Substitutions in a minibinder against a Bacillota cyclophilin-like domain

The starting design is a helical minibinder of 74 residues that sits with its first and fourth helices against a cyclophilin-like domain-containing protein from Bacillota. All structures and outcomes described here are computed, and none has been tested in the laboratory.

Target sequence: MPAAEQLVRVTDSQGTTLTLHLNGSPAAKDLCAQLPLDIAVENYSTNEKIFYPPKKLNTADTPMAKPKVGMVAYYAPWDDVVLFYAPLNGGELYELGYVEEDAGQIEKLSGTLHIEQVHP

Starting design: MSNEERMRAKFRRVKSDPEIQALFSDEELEEIIDEVLELLKENGLEKMSEKELRELAKLFRVYLIAKAKMEAAQ

Predicted complex (target, then binder):
């Protein structure tokens, strides 16, 4: 069984809503510890939506990502969380989880995100 | 760690970008990166903030796309 999952709800300025399924890694827990957040989302390249958590995530004992569309990852050299909506090459990515919704929903994110933990 | 090291680390994201990889070889990218880093070092790289370095990496991506388009038009 995987480590306990954490559910996170993301809503942008336009009402686009995503559910993130975060793993139990130290980096994912550090992200959750900073929630709730109201924070700008940016597009990067042709495949990424990114935001910068206020505090860097601890990547110790956090698994390196296997590239996959729909993945939630952390890119330590830039200190950003990434949601991938189109094909990607590998890199220095730490896996945090995945987005429940389709890539098209991820691609629509814009403006300011409200990010909060979903309590069971 | 120097800002040169930080900037090179940020450029690695640009280098691995699928669109960039379709336009340039790894060898070409390393040559361009080395040239850009020399220019940046002459122009205040070590005084720049992390945010400025991230913005430079985003601009570098735009520059590479423009460079490829100009060369294809020649």
């Amino acid at each position: 069984m995987p480590a306990a999952e954490q559910l996170v709800r993301v809503t942008d300025s336009q009402g686009t809503t995503l559910t993130l399924h975060l793993n139990g890694s130290p980096a994912a827990k550090d992200l959750c510890a900073q929630l709730p957040l109201d924070i700008a989302v940016e597009n990067y390249s042709t495949n990424e939506k990114i935001f910068y958590p206020p505090k860097k995530l601890n990547t110790a004992d956090t698994p390196m990502a296997k590239p996959k569309v729909g993945m939630v990852a952390y890119y330590a050299p830039w200190d950003d969380v990434v949601l991938f909506y189109a094909p990607l090459n590998g890199g220095e990515l730490y896996e945090l989880g995945y987005v429940e919704e389709d890539a098209g929903q991820i691609e629509k994110l814009s403006g300011t995100l409200h990010i909060e933990q979903v309590h069971p | 760690m120097s800002n040169e090291e930080r900037m090179r680390a940020k450029f690695r994201r640009v280098k691995s970008d699928p669109e960039i990889q379709a336009l340039f070889s790894d060898e070409e990218l390393e040559e361009i990166i080395d040239e850009v880093l020399e220019l940046l070092k002459e122009n205040g790289l070590e005084k720049m903030s992390e945010k400025e370095l991230r913005e430079l990496a985003k601009l570098f991506r735009v520059y590479l796309i423009a460079k490829a388009k100009m060369e294809a038009a020649q």

From the binder's first helix, Arg13 lies among the target's Tyr44, Tyr75 and Trp78 and forms salt bridges with Glu48 and Asp80. Binder Lys10 rests against Trp78, and binder Arg12 pairs with target Glu92. Just past this helix, binder Ser16, Asp17 and Pro18 meet the target loops that carry Ser45, Leu88 and Asn89. From the fourth helix, binder Arg54, Ala57 and Lys58 gather around target Trp78, while Arg61 lies against target Tyr44 and Ser45. Each variant is made from the best design so far and compared with it.

The first variant, Ala57Val in the binder's fourth helix, is predicted to be very damaging. Ala57 sits against target Trp78, and with valine the binder has no reliable placement on the target. The likely reason is that a methyl group fits beside the indole ring where a branched side chain is too bulky. Alanine stays.

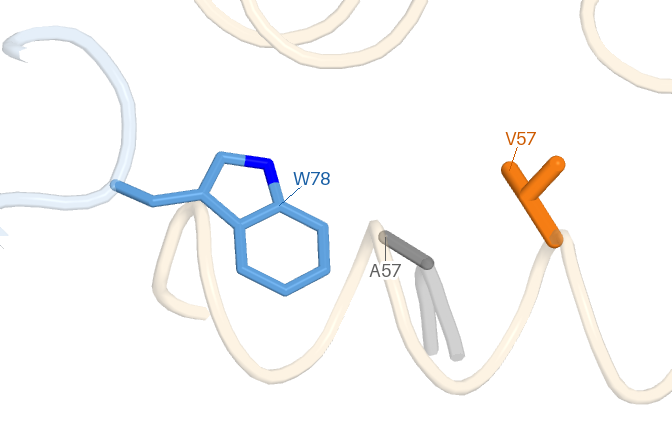
Ala57Val beside target Trp78, laid onto the earlier design's pose, with the old side chain gray, the new one orange and target residues blue. Only one of the repeated predictions is pictured each time, with dashes for its possible hydrogen bonds; the discussion ignores those that don't recur across predictions.

With Asp17Glu, in the loop after the first helix, the binder is predicted to bind much worse. Asp17 hydrogen bonds to target Ser45, whereas the glutamate variant gives no dependable complex. The charge is unchanged, which suggests that the extra methylene carries the carboxylate out of position. The substitution is dropped.

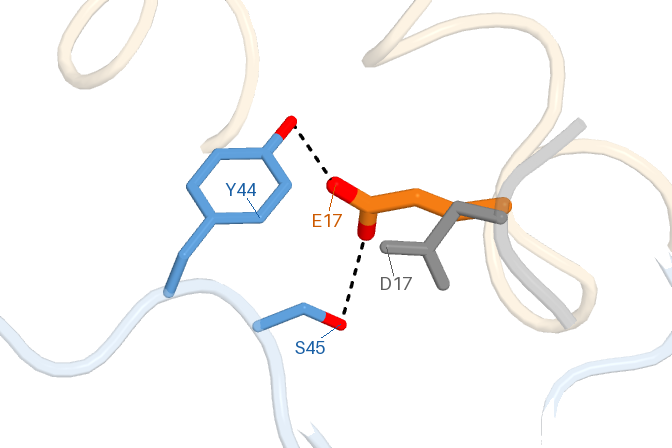
Asp17Glu with target Tyr44 and Ser45.

Arg13Glu, in the first helix, is predicted to be severely damaging. The arginine touches target Tyr44, Tyr75 and Trp78, has a backbone hydrogen bond with Tyr75, and pairs with Glu48 and Asp80. Once it is replaced, how the binder sits becomes uncertain. Glutamate presumably turns attraction to those acids into repulsion and covers less of the rings, so Arg13 is retained.

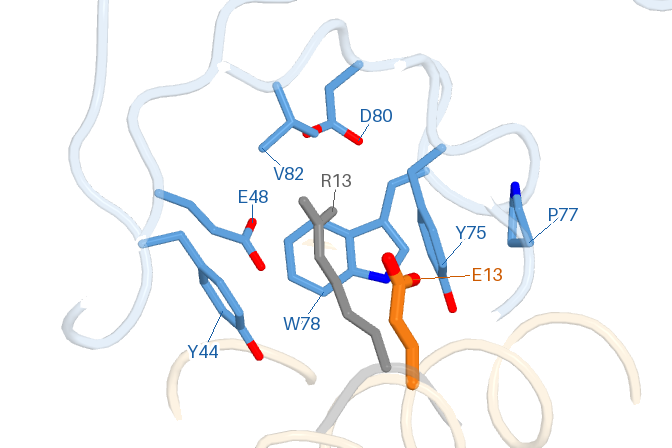
Arg13Glu, laid onto the earlier design's pose, among target Tyr44, Glu48, Tyr75, Trp78 and Asp80.

Arg61Glu, in the fourth helix, is predicted to weaken binding greatly. Arg61 lies against target Tyr44 and Ser45 and hydrogen bonds to the serine, but the variant finds no convincing position. A shorter, negative side chain may be a poor partner for the tyrosine ring on an already acidic surface. It is not carried forward.

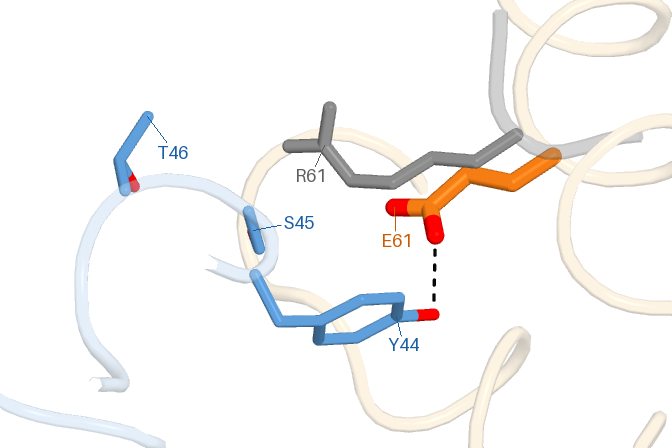
Arg61Glu with target Tyr44, Ser45 and Thr46.

The variant Arg12Asp is predicted to bind worse. In the first helix, Arg12 forms a salt bridge with target Glu92, and with aspartate the modelled complex is unreliable. Trading an opposite charge for a like one probably accounts for the loss, and the arginine remains.

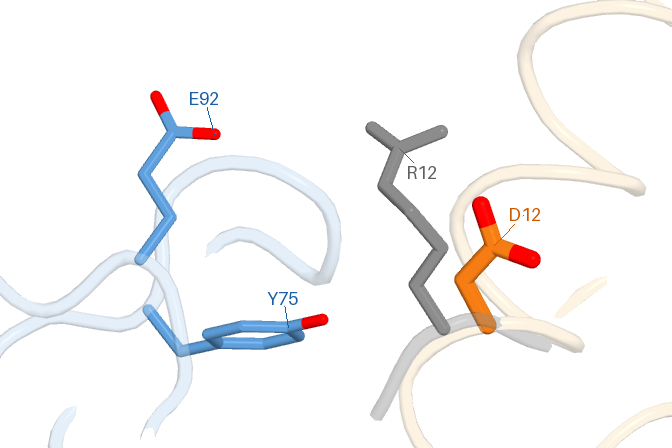
Arg12Asp with target Tyr75 and Glu92.

Arg61Tyr is predicted to be tolerated, with about the same result as the starting design. The tyrosine keeps the contact with target Tyr44 and Ser45 but lacks arginine's hydrogen bond to Ser45. An aromatic ring can apparently make up for both that bond and the positive charge. With no gain, the starting design remains the best design so far.

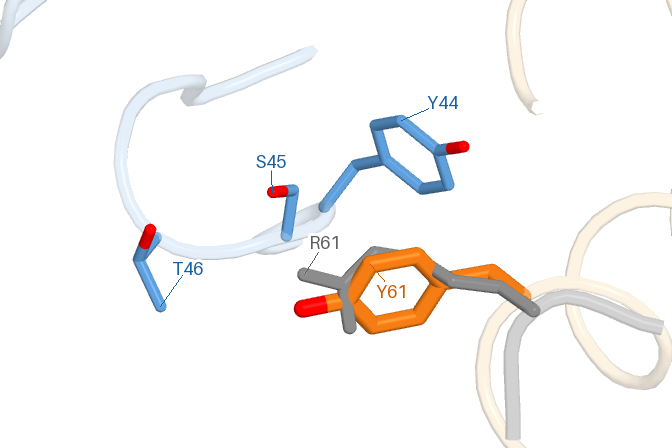
Arg61Tyr with target Tyr44, Ser45 and Thr46.

For Arg61Gln, predicted binding is much worse. The arginine's contacts with target Tyr44 and Ser45 give way to a complex with no well-defined arrangement. Glutamine is neutral, so negative charge is unlikely to be the whole explanation for the glutamate result. Both side chains may offer Tyr44 too little surface compared with arginine or a ring. This variant is set aside.

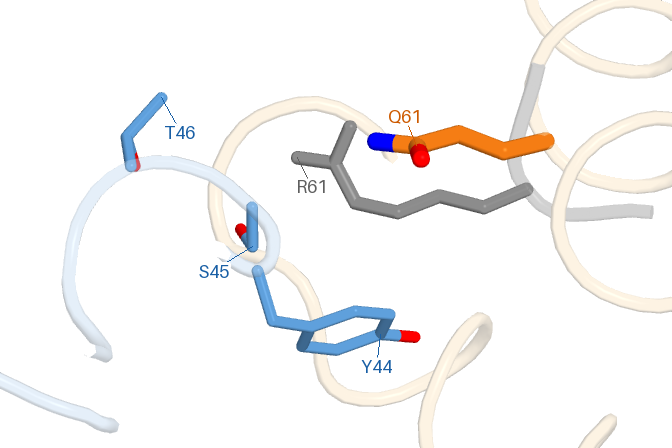
Arg61Gln with target Tyr44, Ser45 and Thr46.

Arg61His is predicted to be advantageous. Histidine still lies against target Tyr44 and Ser45, and its hydrogen bond goes to Tyr44 where arginine's went to Ser45. A compact ring that can also hydrogen bond seems to suit this spot. Elsewhere, binder Ala9 gains contact with target Pro77 and a backbone hydrogen bond with Tyr75, while binder Asp17 comes close to the like charge of target Glu48. This variant becomes the best design so far.

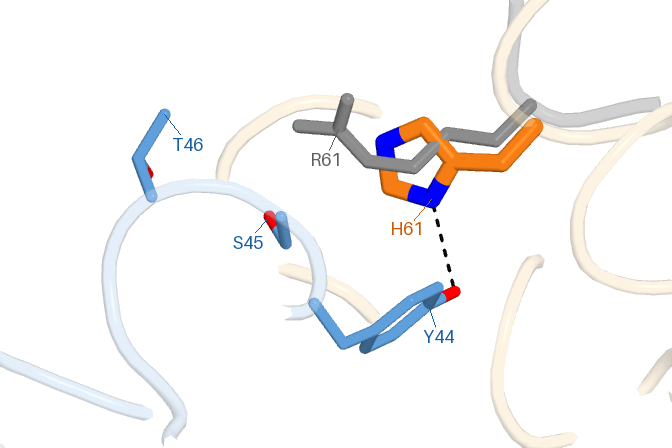
Arg61His with target Tyr44, Ser45 and Thr46.

Glu50Gln, in the fourth helix, is predicted to improve binding. The binder's glutamate sits near target Asp79, placing negative charges close together, and the glutamine makes no persistent contact with the target. The benefit therefore appears to come from relieving repulsion. Gln50 is carried forward along with His61.

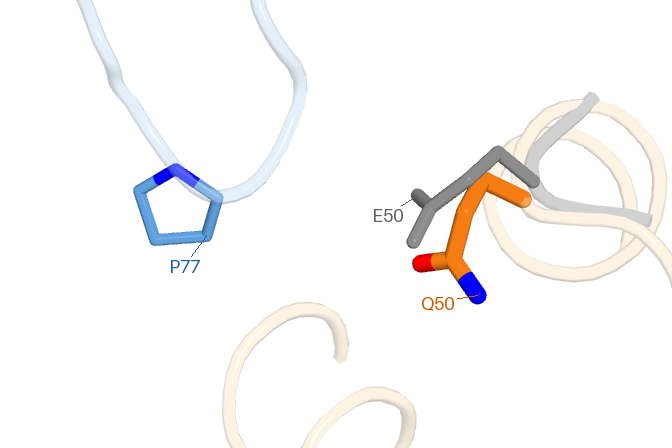
Glu50Gln with target Pro77.

His61Arg, which restores the original residue on this background, is predicted to be strongly damaging. Arginine touches target Tyr44 and Ser45 and bonds to Ser45 again, but histidine's hydrogen bond to Tyr44 is gone. Binder Asp17 is also no longer close to target Glu48, and any relief from that evidently does not compensate. His61 is kept.

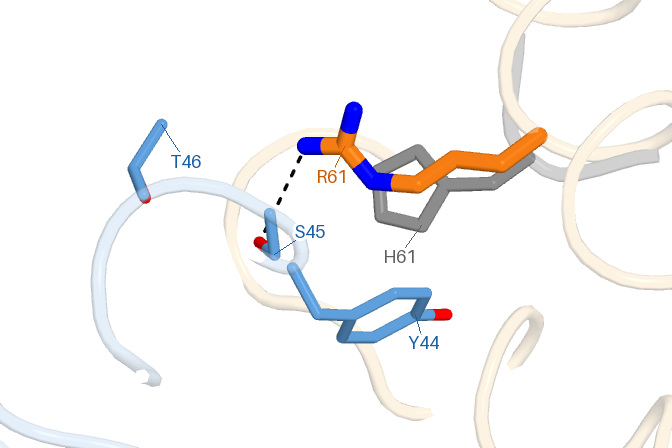
His61Arg with target Tyr44, Ser45 and Thr46.

Ala9Val, in the first helix, is predicted to bind better. Valine keeps alanine's contact with target Pro77, although the backbone hydrogen bond with Tyr75 is no longer seen. Binder Arg54 also gains a hydrogen bond to the backbone of target Trp78. The larger nonpolar side chain plausibly covers the proline ring more fully, though the new bond may contribute too. The best design so far now carries Val9, Gln50 and His61.

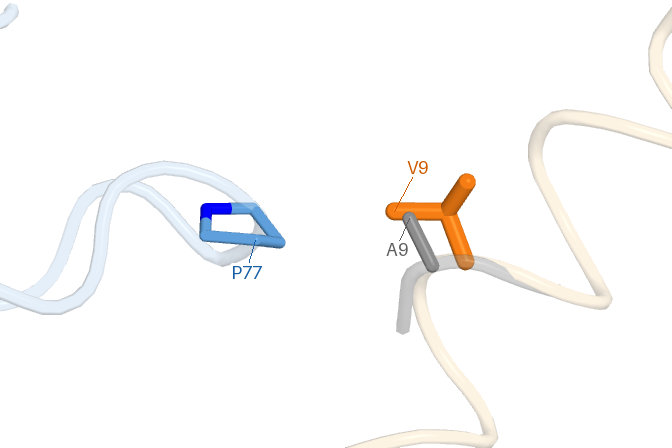
Ala9Val with target Pro77.

His61Arg, made this time with Val9 present, is predicted to bind worse. As before, the hydrogen bond shifts from target Tyr44 to Ser45, and binder Asp17 loses its closeness to target Glu48. The loss is smaller on this background, for reasons the contacts do not reveal. Histidine stays, and the repeated preference supports the idea that its bond to Tyr44 is useful.

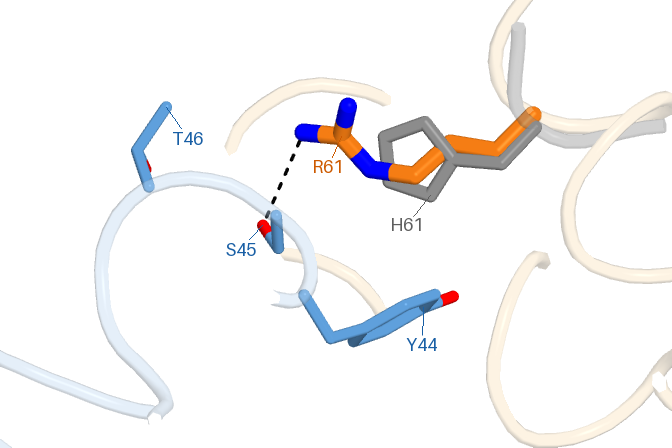
His61Arg in the Val9 design, with target Tyr44, Ser45 and Thr46.

Gln21His, in the binder's second helix, is predicted to be highly damaging. Glutamine and histidine each only graze target Asn89, so the contacts do not explain the loss. Gln21 is left in place.

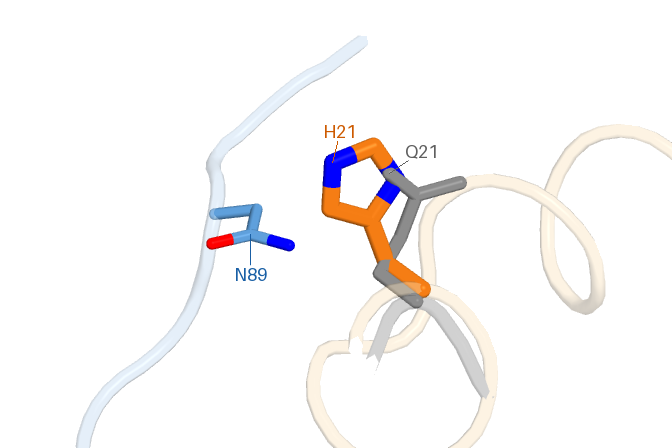
Gln21His with target Asn89.

With Arg54Gly, in the fourth helix, predicted binding falls sharply. Arg54 lies against target Tyr52 and Trp78 and hydrogen bonds to the Trp78 backbone, whereas the glycine variant cannot be placed with any certainty. Removing the side chain probably uncovers those rings, and glycine may also loosen the helix that carries Ala57, Lys58 and His61. The arginine is retained.

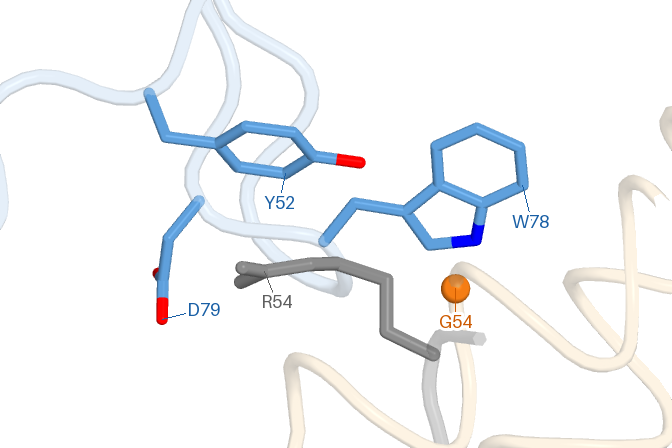
Arg54Gly with target Tyr52, Trp78 and Asp79.

Val9Ile is predicted to be neutral. Isoleucine rests against target Pro77 just as valine does, and its extra carbon seems to add nothing. Either branched nonpolar residue appears to serve here, and valine is kept.

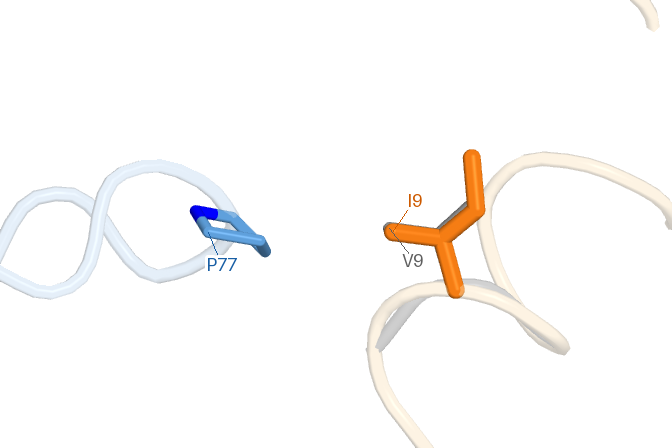
Val9Ile with target Pro77.

Val14Ile, in the first helix, is predicted to bind far worse. Val14 has only light contact with target Tyr44 and Trp78, and isoleucine brushes Tyr44 alone. Binder Ser16 loses its backbone hydrogen bond with target Asn89, and binder Asp17 is no longer near Glu48. The added bulk may displace the end of the helix and the loop after it, so the substitution is dropped.

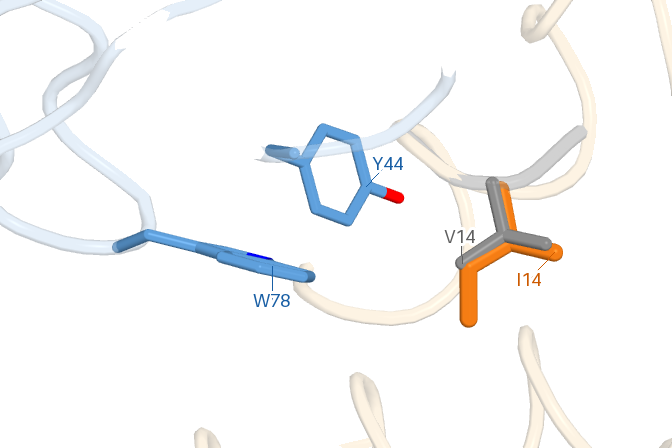
Val14Ile with target Tyr44 and Trp78.

The best design overall combines Ala9Val, Glu50Gln and Arg61His. It is predicted to bind far better than the starting design, and its interface is modelled with confidence.

Final design: MSNEERMRVKFRRVKSDPEIQALFSDEELEEIIDEVLELLKENGLEKMSQKELRELAKLFHVYLIAKAKMEAAQ

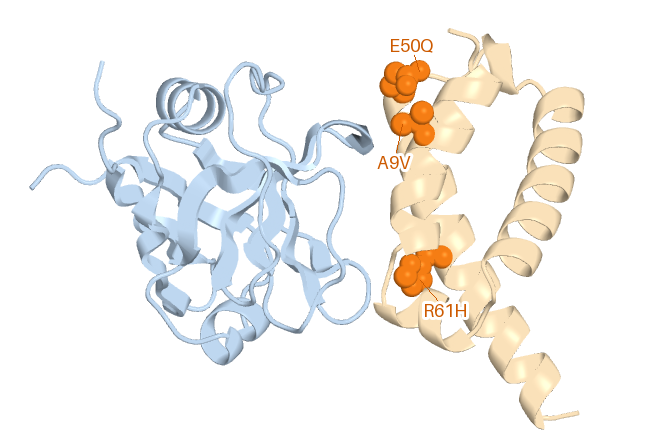
The whole final complex, with the target pale blue, the binder pale orange and the side chains that differ from the start as orange spheres.

The predictions favor a binder that covers the target's aromatic patch of Tyr44, Tyr52, Tyr75 and Trp78 and answers the surrounding acids with positive charge. On the binder, that means arginine at 13 for Glu48 and Asp80, at 12 for Glu92, and at 54 against Tyr52 and Trp78. Lys10 and Lys58 also contact Trp78, though neither is varied here. Position 61 does best with histidine against Tyr44, ahead of arginine and, by inference, tyrosine. Position 9 prefers valine or isoleucine against Pro77, and position 50 prefers neutral glutamine to an acid near Asp79.

The predictions disfavor acids at binder positions 12, 13 and 61, as well as glutamine at 61, glycine at 54 and histidine at 21. They also disfavor even modest enlargement of binder Val14, Asp17 or Ala57, where the fit to the target appears to leave little room.